# Side-chain replacements in a nanobody against a P-II nitrogen regulator

An aspartate on one helix of this bacterial P-II family nitrogen regulator stood out as the only acidic residue in the nanobody's binding site. All structures and outcomes here came from computation, not from experiment.

Target sequence: MPLTQRKLVTIIAESALESLLVRDLKRLGVSGYTVADVRGEGARGKRKGDWDQNRTICLTSICQSPLAHAILDHLAATYFEDYAIVAYLSDVDVHRANKF

Starting nanobody: EVQLVESGGGLVQAGDSLRLSCTASGRTSRILYMAWFRQAPGKEREFVSVIYLKYGAADYADSVRGRFSISADSAKNTVYLQMNSLKPEDTAVYYCAVGNSPFYREILNSEGIDHWGQGTQVTVSS

The predicted pose of the binder on its target:
Amino acid sequence: MPLTQRKLVTIIAESALESLLVRDLKRLGVSGYTVADVRGEGARGKRKGDWDQNRTICLTSICQSPLAHAILDHLAATYFEDYAIVAYLSDVDVHRANKF
Amino acid sequence: EVQLVESGGGLVQAGDSLRLSCTASGRTSRILYMAWFRQAPGKEREFVSVIYLKYGAADYADSVRGRFSISADSAKNTVYLQMNSLKPEDTAVYYCAVGNSPFYREILNSEGIDHWGQGTQVTVSS
């Protein structure tokens, strides 16, 4: 069975953005997504005593390359100025499936 | 207003290659996607390939994946469809299409297509 290359969109953001990000991804056309609670630190994400509140999520979706790039453009236009958010793409190989 | 001019169609033999082009003119700054669709005799028009112009990000219908390649030259407002290993079932009128919709599924089902070209005939003989 041949593998098909797809993009994995990864979004790391405040948990407060979850419902907005899910709404945006659904409207843009993803077929599915996964949310995980995560912890981490970036250049501006120093701990100030509330790391254990677990306020960061990692939201992922596997989708076609045009959609993945459109998602990144949307996030940049909508969230990057005002929110702590990181988004990136990875190449993944999946079994050929019409669900992605 | 946007106008689309297609070229490159023709009659070829199975196994041959052909390159279609489509040049967009007019108010092109709002175009997000360009796509190719095709319509065979007696069939409904079907999706072939799409490109998100800003990054050149491409996708394909399963029936052509691995054989066809879409690319763009943004300086010329032109997209190309390189069609390799052609089969008789690829015989169709090929249409260039543009869409301003950000909604990818609407591009694939043609609901988000704003303008269509006149079509160019591709015929693949056995």

Numbering runs sequentially along each chain, not by an antibody scheme. The aspartate, target Asp73, met Tyr52, Lys54 and Tyr55 of the nanobody's CDR2 loop, while CDR3 reached target Arg27 to Gly29 and Gln64 to Leu67. Each design altered the best nanobody so far and was compared with it.

## Tyr55 to Pro, Ala57 to Lys

This CDR2 pair was predicted to bind far worse than the start, and no reliable pose emerged. Tyr55 had lain against target His69 and hydrogen-bonded to Asp73, a bond proline cannot donate. Lysine may also have crowded the space beside target Ser65 and His69.

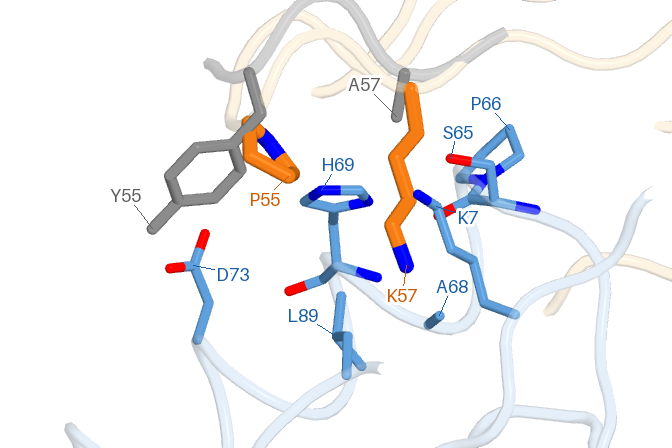
Tyr55 to Pro and Ala57 to Lys on the earlier pose near target Ser65, His69 and Asp73, with old side chains gray, new ones orange and target residues blue. Each close-up shows one of several predicted models, with close polar atoms joined by dashes; the text follows the consensus of the predictions, so the two can differ.

## Ala58 to Ser, Tyr104 to Gly, Arg105 to Lys

These replacements scored far below the start, leaving the pose uncertain. Glycine removed the CDR3 ring that had covered target Gln64, Pro66 and Leu67. Arg105 had hydrogen-bonded to target Gln64 and the Gly29 backbone, whereas Ala58 had only grazed the target.

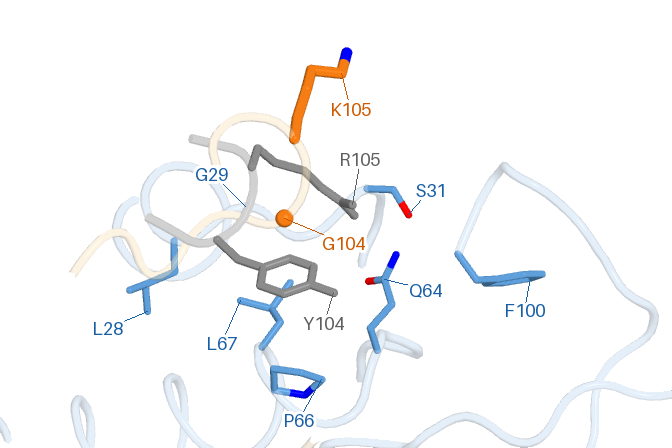
Tyr104 to Gly and Arg105 to Lys on the earlier pose, near target Gly29, Gln64 and Pro66.

## Tyr55 to Trp, Glu106 to Arg

The pair was predicted to bind better and became the best design so far. Like tyrosine, Trp55 rested against target His69 and hydrogen-bonded to Asp73, and its larger ring may have fitted more snugly. Position 106 made no lasting contact either way, though its charge reversal could have contributed.

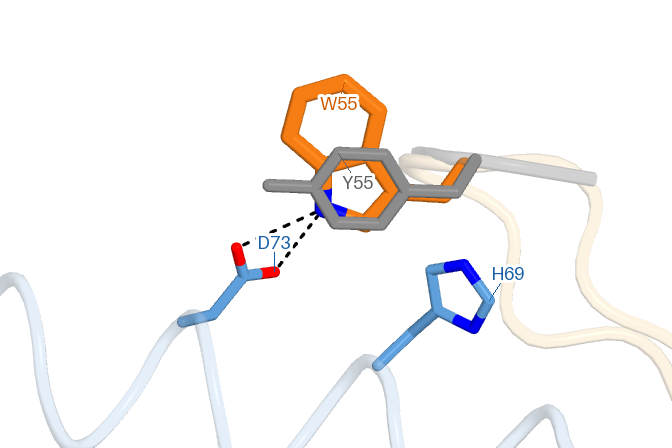
Tyr55 to Trp beside target His69 and Asp73.

## Tyr33 to Pro, Asp59 to Leu

Predicted binding was far worse, with no dependable pose. Asp59 had sat against target Gln64 and Pro66, where leucine removed a charge. Tyr33 had only brushed target Pro66 and Ala70, but proline may have distorted CDR1.

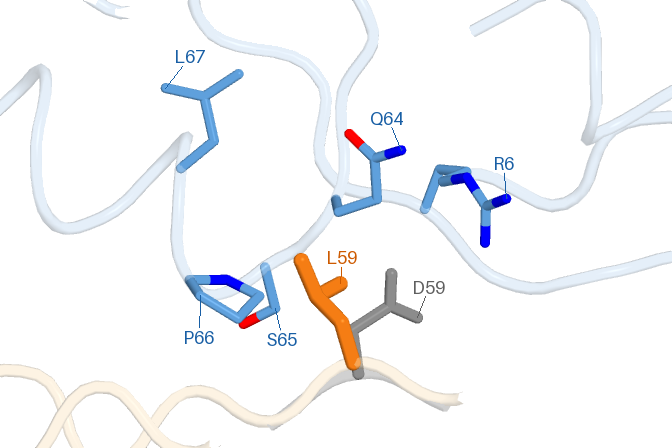
Asp59 to Leu on the earlier pose, near target Arg6, Gln64 and Pro66.

## Pro102 to Glu, Tyr104 to His

This design scored far below the best so far and could not be placed reliably. Histidine offered a smaller, more polar ring to target Pro66 and Leu67. Pro102 had scarcely reached target Leu28, but may have held CDR3 in shape.

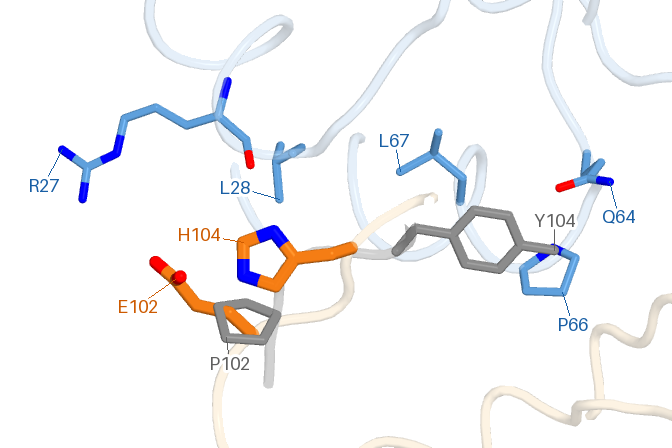
Pro102 to Glu and Tyr104 to His near target Leu28, Pro66 and Leu67.

## Tyr52 to Phe, Arg105 to Thr

The result was predicted to bind far worse, and its pose was doubtful. Phenylalanine lacks the hydroxyl through which Tyr52 had bonded to target Asp73. Threonine was probably too short to reproduce Arg105's bond to the target Gly29 backbone.

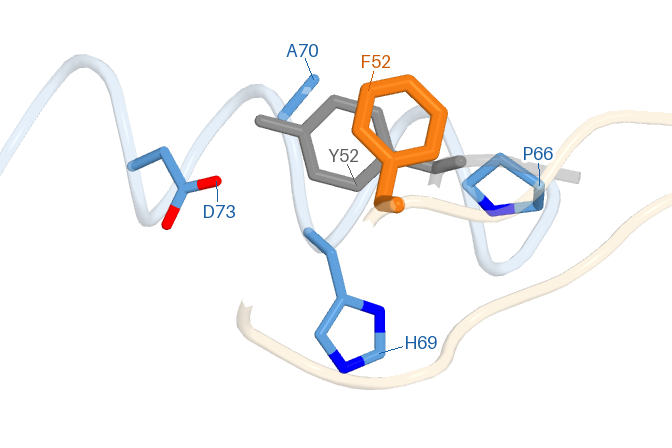
Tyr52 to Phe near target Pro66, His69, Ala70 and Asp73.

## Lys54 to Asn, Asp59 to Phe

Together these scored far below the best design so far, without a trustworthy pose. Neutral asparagine could not keep Lys54's salt bridge to target Asp73, and phenylalanine added bulk where Asp59 had met target Gln64 and Pro66.

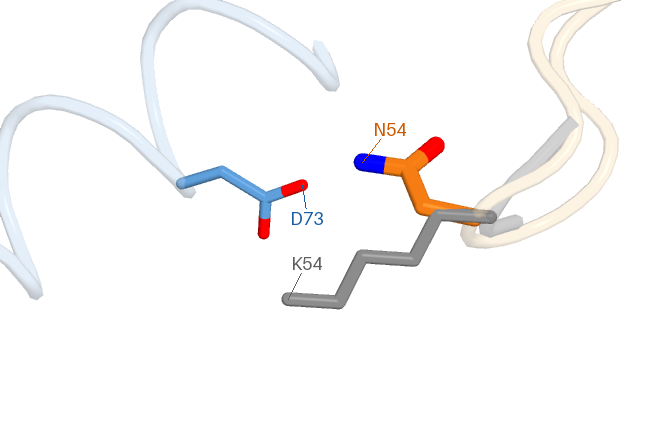
Lys54 to Asn on the earlier pose, beside target Asp73.

## Gly99 to Ser, Phe103 to Asn

This CDR3 pair scored above the best design so far and took its place. Phe103 had simply leaned on target Arg27, whereas Asn103 hydrogen-bonded to its backbone, a plausible source of the gain. Position 99 formed no steady contact, but serine might have stiffened the loop.

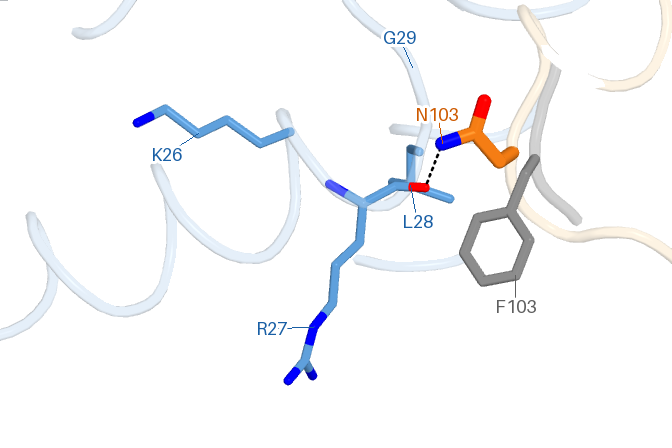
Phe103 to Asn beside target Lys26 to Gly29.

## Trp55 to Phe, Ala58 to Gly

These two were predicted to bind worse. Phe55 still lay against target His69 and Asp73 but lost the hydrogen bond, suggesting that a ring with a donor suited this spot. Position 58 kept its faint contact with target Ser65 and Pro66.

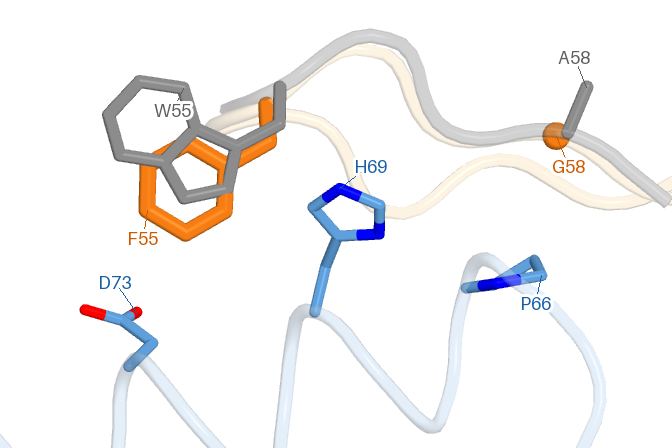
Trp55 to Phe and Ala58 to Gly near target Pro66, His69 and Asp73.

## Tyr104 to Arg, Leu108 to Trp

The design scored far below the best so far and yielded no credible pose. Arginine put a flexible, charged chain where a ring had covered nonpolar target Pro66 and Leu67. Tryptophan enlarged a residue that had only skimmed target Gln64.

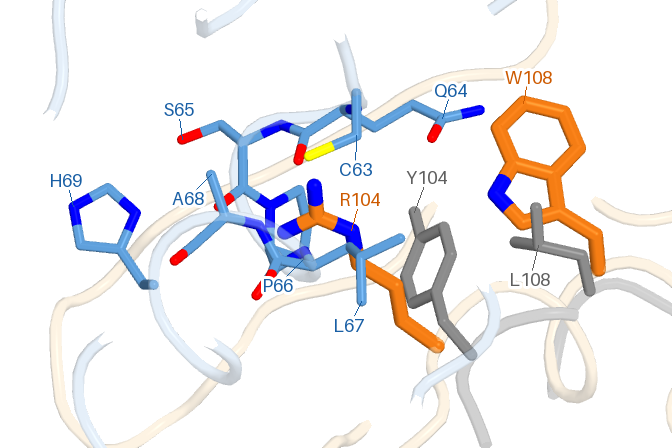
Tyr104 to Arg and Leu108 to Trp on the earlier pose, near target Gln64, Pro66 and Leu67.

## Tyr52 to Arg, Tyr104 to Arg

With both arginines, predicted binding was far worse and the pose unresolved. Arginine could in principle pair with target Asp73, but the design lost both rings that met target Pro66, including Tyr52's coverage of His69 and Ala70.

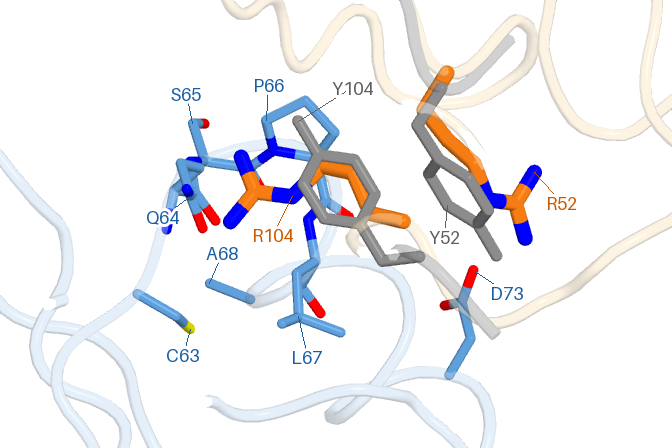
Tyr52 to Arg and Tyr104 to Arg on the earlier pose, near target Pro66, Leu67 and Asp73.

## Tyr33 to Ile, Asp59 to Thr

This pair was predicted to bind far worse, with no reliable placement. By now Tyr33 rested against target Pro66, as did Asp59. Their shorter or branched substitutes may have fitted that proline poorly.

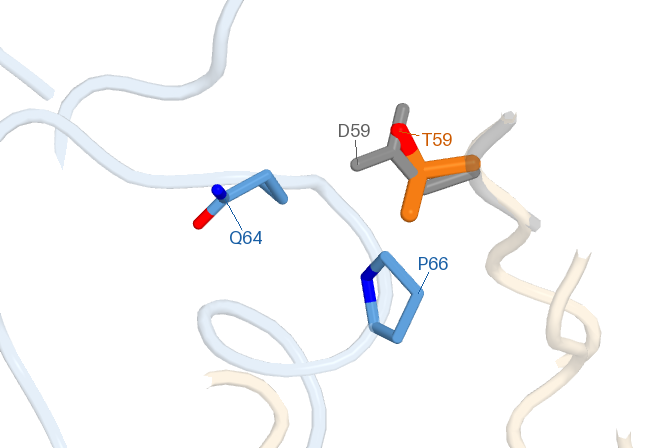
Asp59 to Thr on the earlier pose, near target Gln64 and Pro66.

## Arg30 to Ser, Leu32 to Lys, Ser110 to Pro

The trio scored above the best design so far and was carried forward. None of these positions, two in CDR1 and one in CDR3, touched the target steadily before or after, so contacts did not explain the gain.

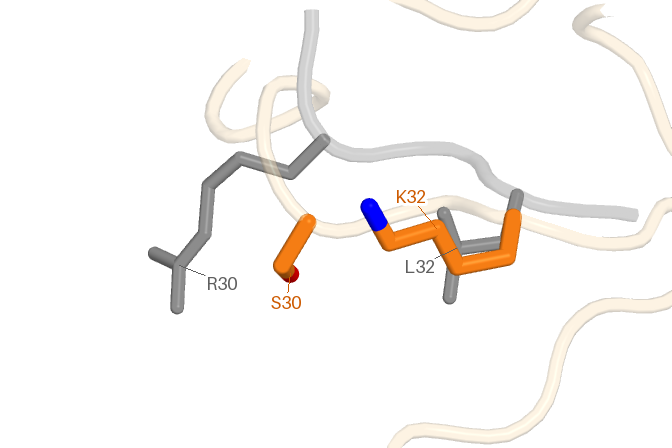
Arg30 to Ser and Leu32 to Lys, with no target residue near enough to draw.

## Tyr33 to Ile, Tyr104 to Asn

These replacements scored far below the new best, and the pose was unreliable. Both removed rings from target Pro66, and small, polar asparagine was probably a poor cover for target Leu67.

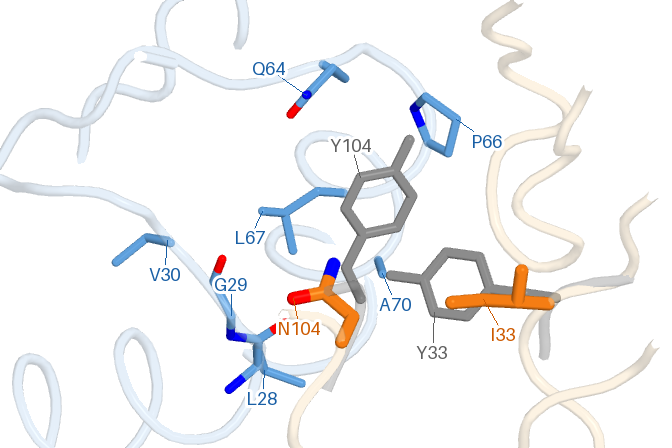
Tyr33 to Ile and Tyr104 to Asn on the earlier pose, near target Leu28, Pro66 and Leu67.

## Tyr52 to Lys, Asp59 to Leu

This design was predicted to bind far worse and adopted a different pose. Lys52 held none of tyrosine's contacts, including the bond to target Asp73. Leu59 left target Gln64 for nonpolar Pro66, Leu67 and Ala70, which apparently did not compensate.

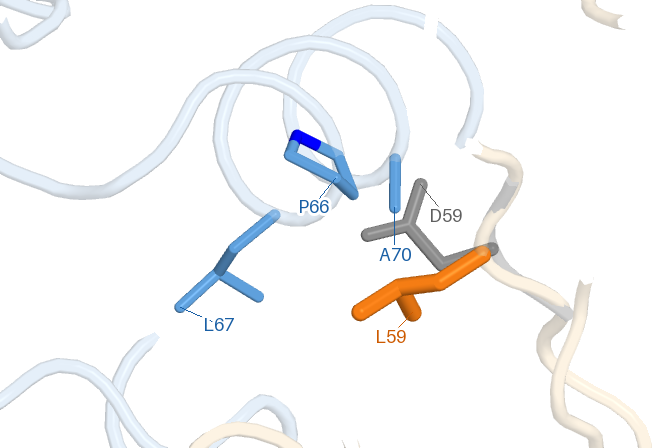
Asp59 to Leu near target Pro66, Leu67 and Ala70, with the old binder laid onto the new pose.

## Ala58 to Thr, Pro102 to Leu, Asn103 to Ser

The three together scored below the best design so far. Positions 58 and 102 kept their marginal contacts. The shorter Ser103 lost the hydrogen bond to the target Arg27 backbone and only grazed that stretch, which may explain the decline.

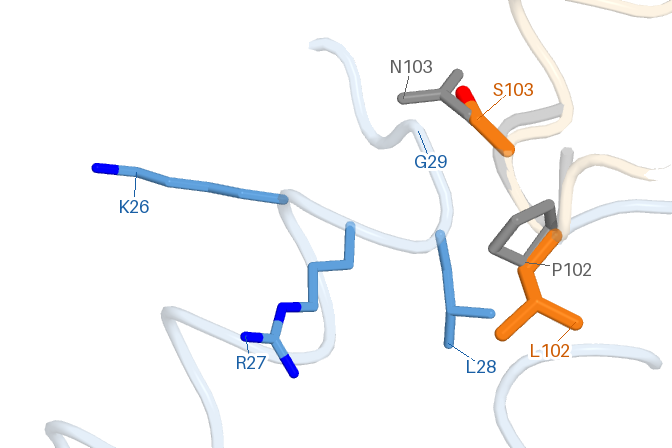
Pro102 to Leu and Asn103 to Ser near target Arg27, Leu28 and Gly29.

## Tyr33 to Arg, Tyr104 to Phe

This pair was predicted to bind worse. Phe104 preserved tyrosine's contacts, including the backbone-to-backbone hydrogen bond with target Leu28, suggesting that the ring mattered more than the hydroxyl. Arg33 lost touch with target Pro66, and a new salt bridge between nanobody Asp59 and target Arg6 did not rescue the design.

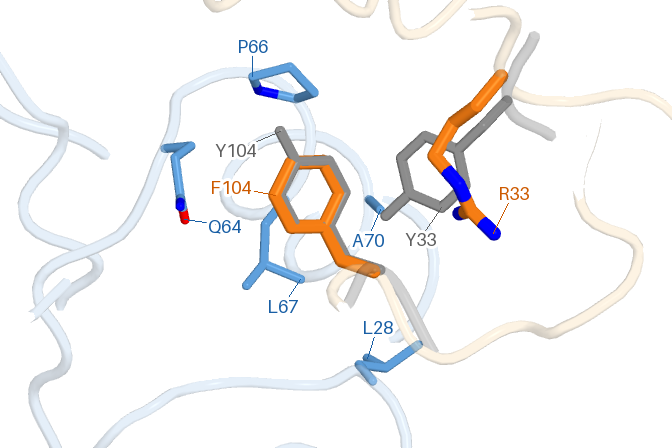
Tyr33 to Arg and Tyr104 to Phe near target Leu28, Pro66 and Leu67.

## The resulting nanobody

The best design overall carried Ser30, Lys32, Trp55, Ser99, Asn103, Arg106 and Pro110. It was predicted to bind far better than the start, with a confidently modelled interface.

Final nanobody: EVQLVESGGGLVQAGDSLRLSCTASGRTSSIKYMAWFRQAPGKEREFVSVIYLKWGAADYADSVRGRFSISADSAKNTVYLQMNSLKPEDTAVYYCAVSNSPNYRRILNPEGIDHWGQGTQVTVSS

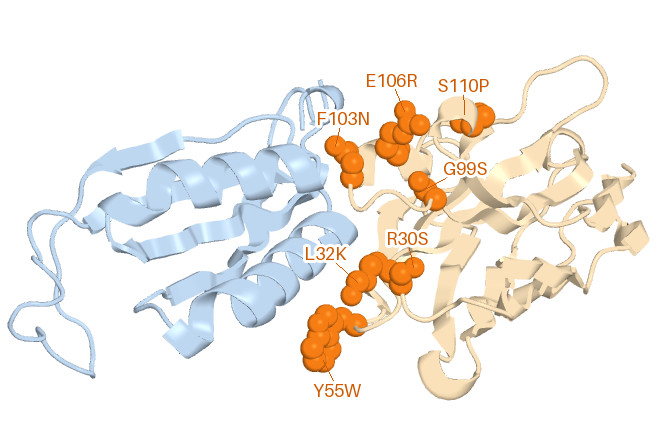
The final complex, with the target pale blue, the nanobody pale orange and changed side chains as orange spheres.

## What this target wants

Because replacements always came in groups, each position's role remained an inference. Around target His69 and Asp73, the predictions favored hydrogen-bonding rings and a positive charge, supplied by nanobody Tyr52, Trp55 and Lys54, with a small Ala57 nearby.

Around target Pro66, they favored nanobody Tyr33, Asp59 and a six-membered aromatic ring at 104 that also covered target Leu67. Along target Arg27 to Gly29, they favored backbone hydrogen bonds from the Asn103 side chain and the main chain of 104, with Arg105 alongside.

The predictions argued against trading the interface rings for small, charged or aliphatic side chains, removing donors to target Asp73, or replacing nanobody Asp59 with a hydrophobic residue or threonine.